# Exploring a minibinder's interface with RelE

The target is the addiction module toxin RelE.

Target sequence: MSEPPDPDFYTIEVEPEVRTWLATLSLPDYRAAERFADRLAIDGPAMPFPLASHLGDGLRELRIGPMRVTYWFAPQRRAVLLTVFRKTRMRERDEVLRAQRARKLCEAEHTPADEHALYSRDEEA

Starting binder: MTREEARRRLVEEVYKNINNPEVRKRLLKKFDKFLAMARSDESSERVYKNGLMLIQIDKLPLELQ

All structures and binding effects here are computed rather than measured, so even the plausible ones remain predictions.

## Along helix 3

What does Q56M do in the binder's third helix?

Prediction: The mutant ranks higher and becomes the working design. Binder Gln56 hydrogen-bonds to target Arg19, whereas Met56 has no lasting partner. Elsewhere, binder Ser43 gains contact with target Asp8. These contacts do not readily explain the gain, though methionine may suit the helix.

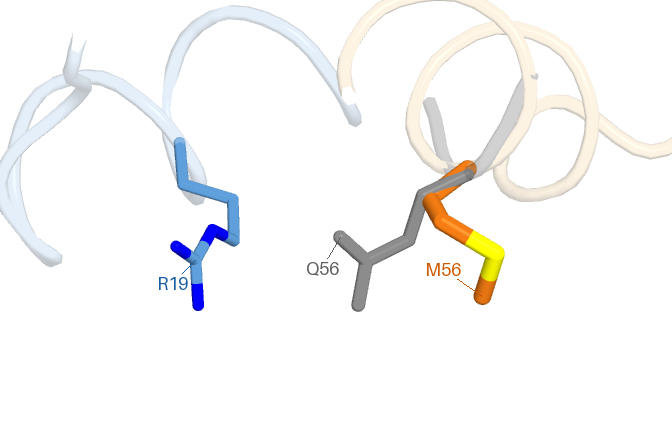
Q56M beside target Arg19, with the old side chain in gray, the new one in orange and the target in blue. Each close-up shows one of several predicted models, with close polar atoms joined by dashes; the text follows the consensus of the predictions, so the two can differ.

How does R46Y + L60Y + L64E fare?

Prediction: It ranks far lower, and the model cannot place it reliably on RelE. In the working design, binder Arg46 hydrogen-bonds to the backbone of target Asp8 and lies against Phe9 and Arg77. Binder Leu60 meets target Ala23, and binder Leu64 meets target Leu27 and Tyr30. Losing the hydrogen bond or putting a charge against nonpolar residues could each be costly.

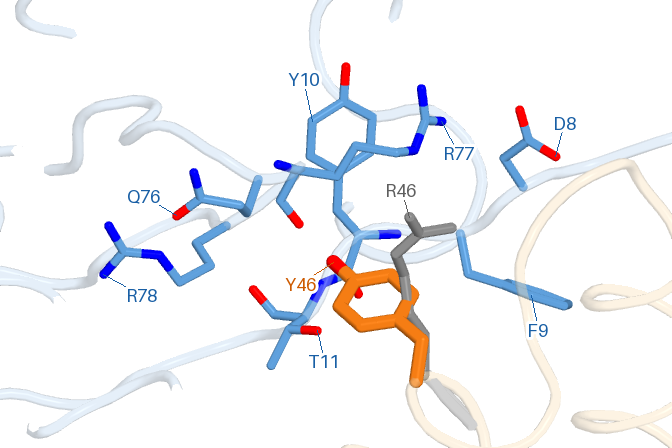
R46Y overlaid on the working design's pose, near target Asp8, Phe9 and Arg77.

What about S43A + D58L?

Prediction: This pair is predicted to strengthen binding, and both changes carry forward. Binder Ala43 gives up serine's hydrogen bond to the backbone of target Pro7 but still touches Asp8 and Phe9. Binder Leu58 stays against target Tyr30 without aspartate's hydrogen bond, and a negative charge near target Glu34 disappears. Relief of that repulsion may outweigh the lost bonds, though neither change is tested alone.

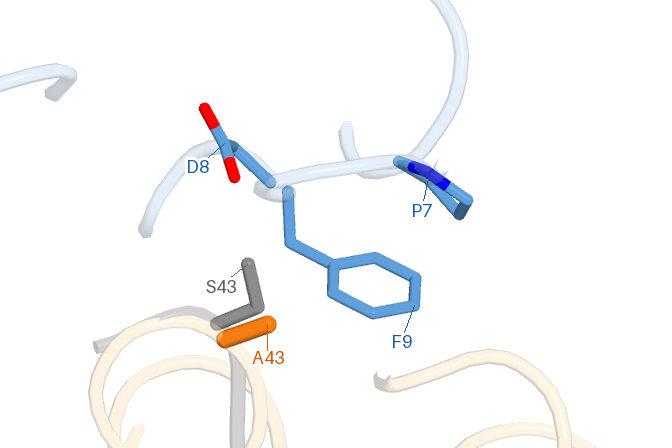
S43A with target Pro7, Asp8 and Phe9.

## Around target Phe9, Glu34 and Asp38

What happens with K30Y + R46E?

Prediction: The mutant ranks much lower, with no dependable binding pose. It removes the salt bridges from binder Lys30, on helix 2, to target Glu34 and Asp38. It also replaces binder Arg46, which here bonds to the backbone of target Asp8 and Phe9. Glutamate might seem a good partner for nearby target Arg77, but it cannot donate hydrogen bonds as arginine does.

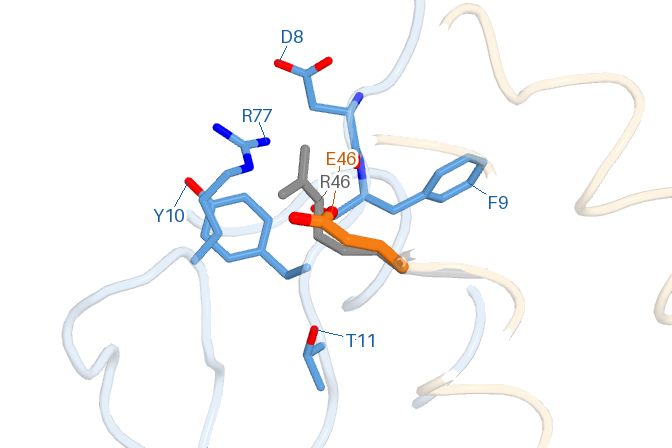
R46E superimposed on the working design's pose, with target Asp8, Phe9 and Arg77.

Where does F34Y + R39V + A43V land?

Prediction: It ranks far lower, and its placement is uncertain. Binder Phe34 normally sits among target Phe9, Asp38 and Ile42, while the binder's loop residue Arg39 forms a salt bridge with target Asp6. Binder Ala43 rests on target Asp8 and Phe9. A buried hydroxyl, the missing charge or a branched valine in the helix could be responsible.

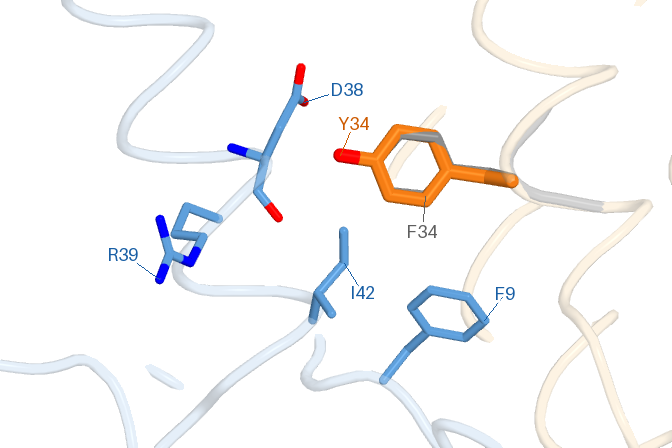
F34Y laid onto the working design's pose, among target Phe9, Asp38 and Ile42.

What is the effect of R46H + N50R?

Prediction: The pair is predicted to weaken binding greatly, and no convincing complex emerges. Like Arg46, binder Asn50 hydrogen-bonds to the target's backbone, in its case at Tyr10 and Ile12, while touching Thr11. Such bonds need precise geometry, which a shorter histidine and a longer arginine may fail to reproduce.

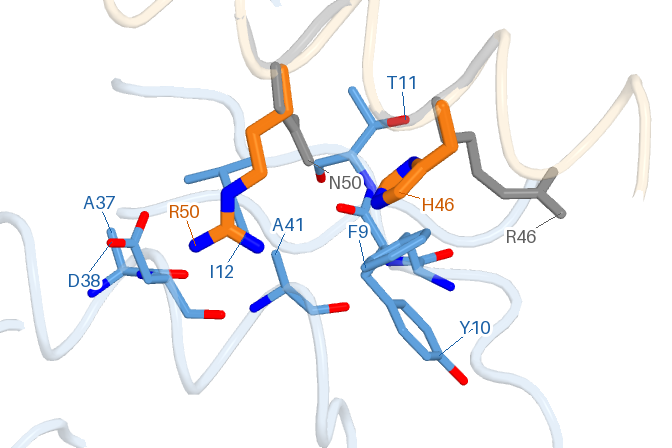
R46H + N50R overlaid on the working design's pose, near target Phe9, Tyr10, Thr11 and Ile12.

How about F34L + L54V + L64I?

Prediction: This mutant ranks much lower and has no trustworthy pose. Beforehand, binder Phe34 covers target Phe9, Asp38 and Ile42, binder Leu54 meets target Glu34, and binder Leu64 only grazes target Ala23. All three positions stay hydrophobic, so size and shape probably matter: two side chains shrink, and valine and isoleucine favor helices less than leucine does.

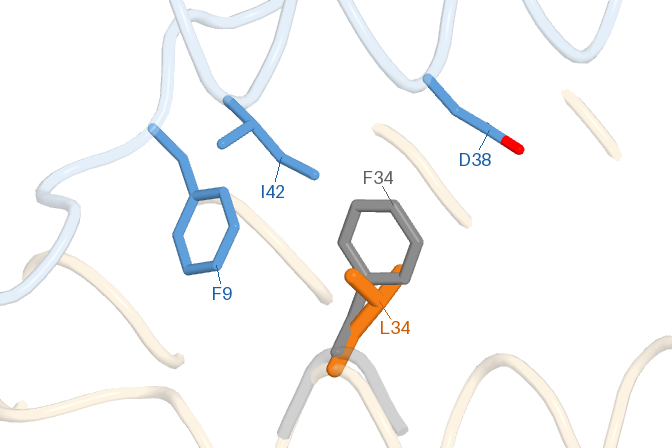
F34L on the working design's pose, with target Phe9, Asp38 and Ile42.

## Target Tyr30 and the flanking loops

What comes of L54F + L58Q + P61V, all on helix 3?

Prediction: The trio ranks higher and joins the working design. Binder Phe54 keeps leucine's contact with target Glu34 and also reaches Ala37. Binder Gln58 remains against target Tyr30, still uncharged. Where binder Pro61 has no stable contact, Val61 meets target Ala23 and Tyr30.

Elsewhere, binder Met53 gains target Ile12, binder Lys30 stops leaning on target Glu34, and binder Met37 and Arg39 shift along the target's N-terminal loop. Fuller packing and removal of a helical proline may both help, but their contributions cannot be separated.

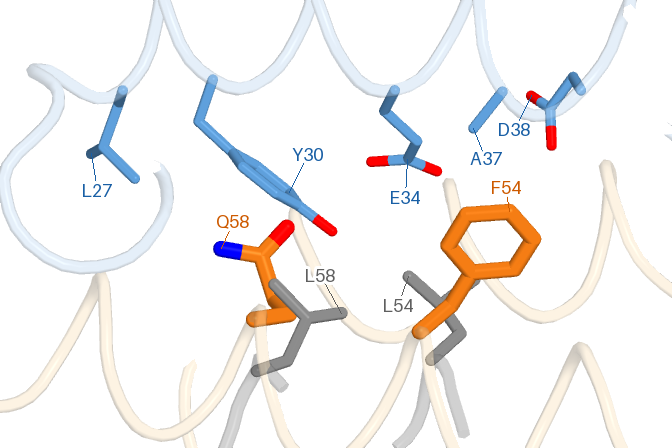
L54F + L58Q with target Tyr30, Glu34 and Ala37.

How does R46M + V61L + L62I compare?

Prediction: It is predicted to weaken binding and is set aside. Binder Met46 still touches target Phe9 and Arg77 but loses Tyr10 and the bond to the Asp8 backbone. Binder Leu61 keeps valine's partners, while Ile62 loses leucine's contact with target Leu27. Either loss could matter, and removing the like-charge pairing with target Arg77 apparently does not compensate.

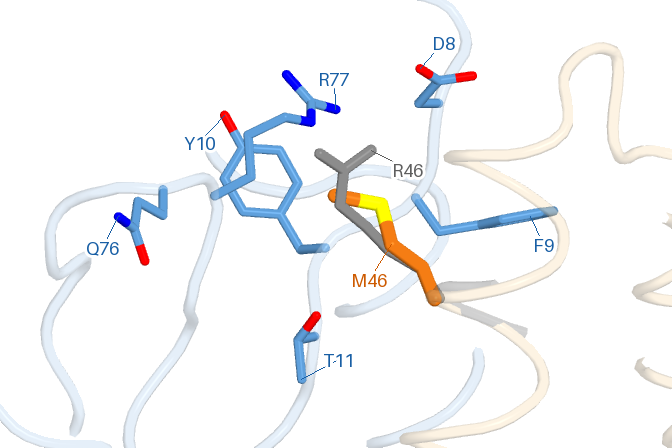
R46M near target Asp8, Phe9, Tyr10 and Arg77.

What does R39Y + Q65M do in the binder's loops?

Prediction: The ranking is about the same, so the working design stands. Binder Tyr39 touches target Asp6, where arginine touches Pro7. Binder Met65 stays on target Leu27 but lacks glutamine's hydrogen bond to the Leu25 backbone. These peripheral positions appear forgiving.

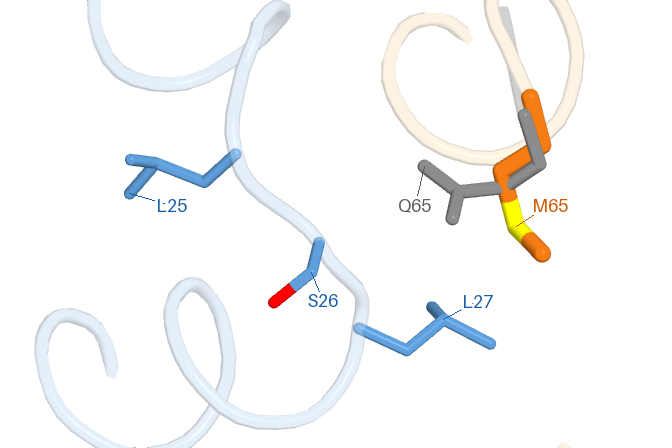
Q65M beside target Leu25, Ser26 and Leu27.

## Across the packing surface

What follows from F34M + F54I + L64F?

Prediction: Modelled binding is essentially unchanged, and the mutant is not kept. Binder Met34 retains target Phe9, Asp38 and Ile42, and binder Phe64 retains target Ala23. Binder Ile54 trades phenylalanine's packing on target Glu34 and Ala37 for glancing contacts. Flexible methionine may fit position 34 in a way that leucine and tyrosine do not, although each comes with different companion changes.

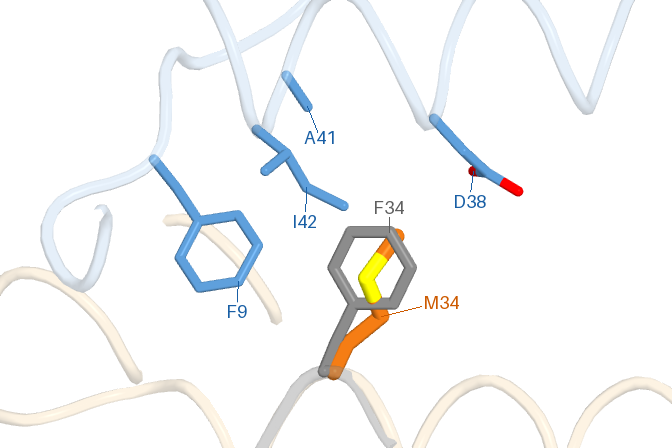
F34M among target Phe9, Asp38, Ala41 and Ile42.

Where does A43S + F54Y + V61R rank?

Prediction: It comes out roughly level with the working design, which stays. Binder Ser43 keeps alanine's partners. Binder Tyr54 loses target Ala37 but hydrogen-bonds to Asp38. Binder Arg61 preserves valine's contacts and adds bonds to the backbone of target Leu22 and Leu25. The new bonds may only repay the cost of taking polar groups out of water, or be offset by losses such as binder Gln58 leaving target Tyr30.

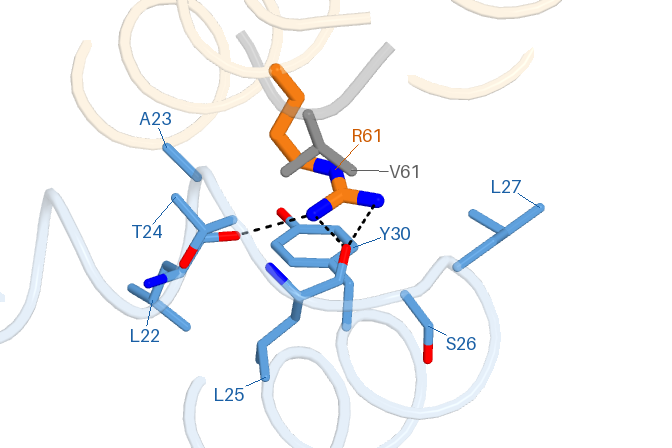
V61R with target Leu22, Ala23, Leu25 and Tyr30.

And M37Q + M53E + I57V?

Prediction: Little changes in rank, and nothing carries forward. Binder Met37 lies against target Pro5, Phe9 and Ile42, whereas Gln37 merely brushes the target. Binder Glu53 keeps target Val14, loses Ile12 and forms a salt bridge with Arg19. Binder Val57 still reaches target Leu22 and Tyr30. The new charge pair may balance the reduced packing.

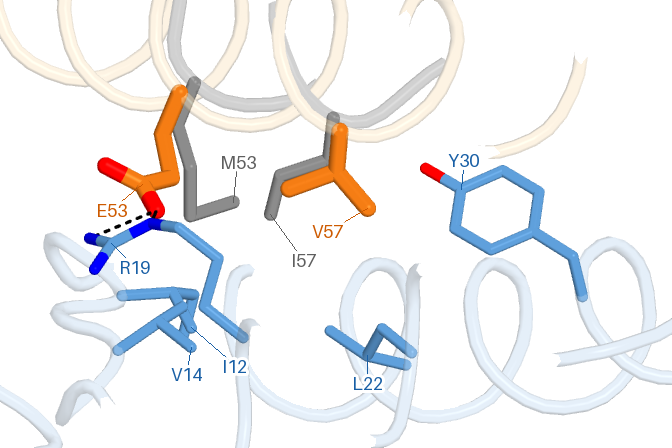
M53E + I57V near target Val14, Arg19, Leu22 and Tyr30.

## Facing the target's helices

What does L64Q do on its own?

Prediction: It ranks about the same and is not adopted. Binder Leu64 rests on target Ala23, which glutamine only skims. That contact seems to contribute little in this design.

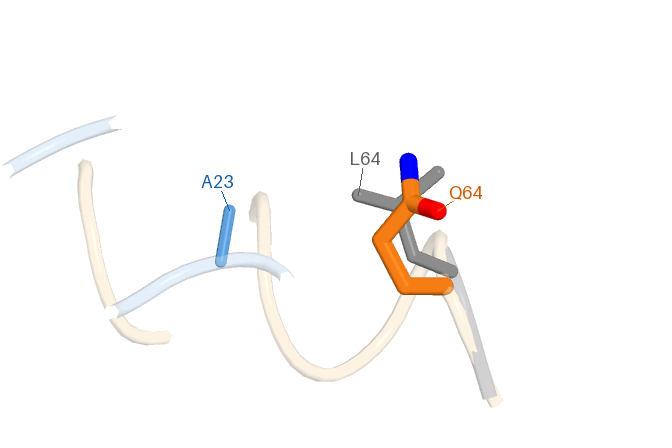
L64Q beside target Ala23.

How does R26F + K30I play out on helix 2?

Prediction: It is predicted to weaken binding sharply, leaving no reliable pose. Binder Arg26 forms a salt bridge with target Glu34 despite lying against the positive Arg31, and binder Lys30 pairs with target Glu34 and Asp38. Hydrophobic replacements would leave those acids without their partners, a likely reason for the drop.

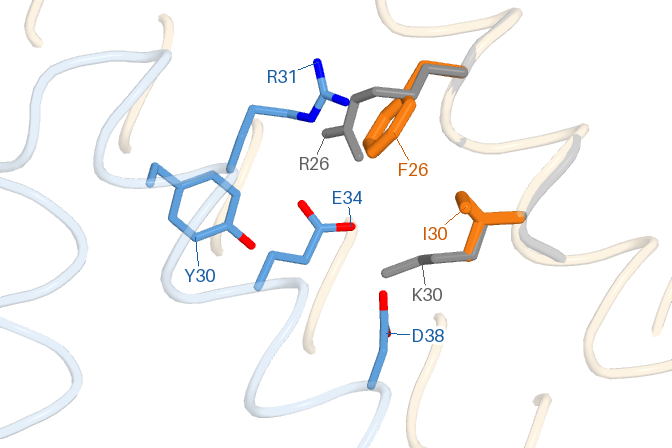
R26F + K30I overlaid on the working design's pose, facing target Arg31, Glu34 and Asp38.

What happens with R24V + M53K + V61R?

Prediction: The mutant ranks far lower and cannot be positioned with confidence. In the working design, binder Arg24 has no regular target partner, binder Met53 covers target Ile12 and Val14, and binder Val61 meets target Ala23 and Tyr30. Since V61R is tolerated in an earlier combination, suspicion falls on the other changes. Binder Lys53 could repel target Arg19, which glutamate at that position pairs with, while Val24 could unsettle the binder's helix.

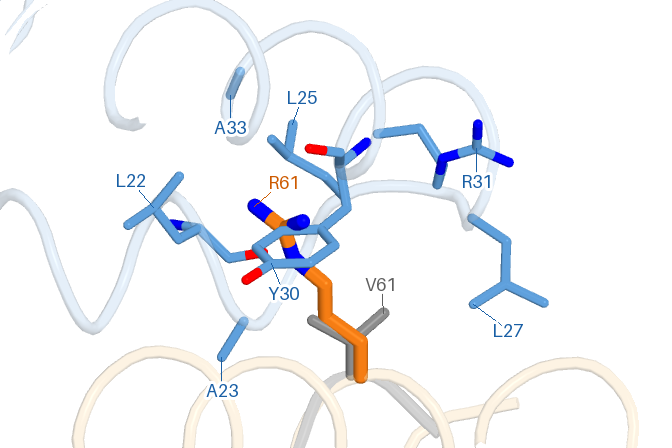
V61R superimposed on the working design's pose, near target Leu22, Ala23 and Tyr30.

## The whole interface

The best design carries S43A + L54F + Q56M + D58Q + P61V. It ranks far higher than the starting binder, and its interface is predicted with confidence.

Final sequence: MTREEARRRLVEEVYKNINNPEVRKRLLKKFDKFLAMARSDEASERVYKNGLMFIMIQKLVLELQ

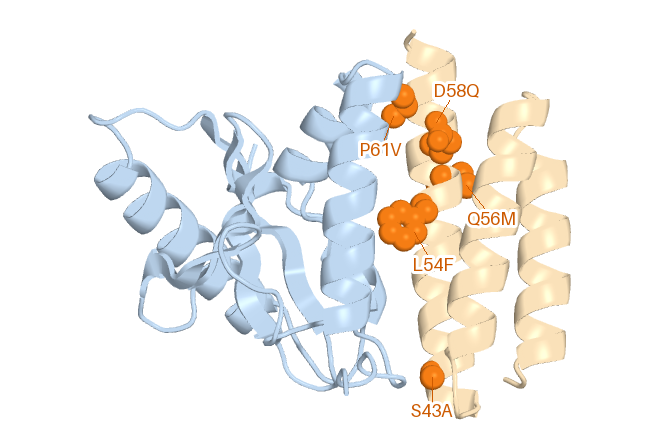
The final complex, with the target in pale blue, the binder in pale orange and the side chains that differ from the start as orange spheres.

The predictions favor keeping two sets of polar anchors. Positive binder residues Arg26 and Lys30 face the acidic patch of target Glu34 and Asp38, while binder Arg46 and Asn50 hydrogen-bond to the target's backbone from Asp8 to Ile12. Every mutant that alters one of them ranks lower, though none is changed alone.

Around these anchors, the predictions favor hydrophobic packing. Phenylalanine or methionine at binder position 34, together with Val47, covers target Phe9. An aromatic ring at binder position 54 lies against target Glu34, and binder Ile57 and Val61 meet the patch around target Tyr30. A small residue appears to suit binder position 43 and an uncharged one position 58, while positions 39, 64 and 65 allow some variety.

The predictions argue against stripping out the anchors, shrinking the side chains at binder positions 34 and 54 to leucine and valine together and, more tentatively, placing a positive charge at binder position 53. Extra hydrogen bonds do not by themselves guarantee stronger predicted binding to RelE.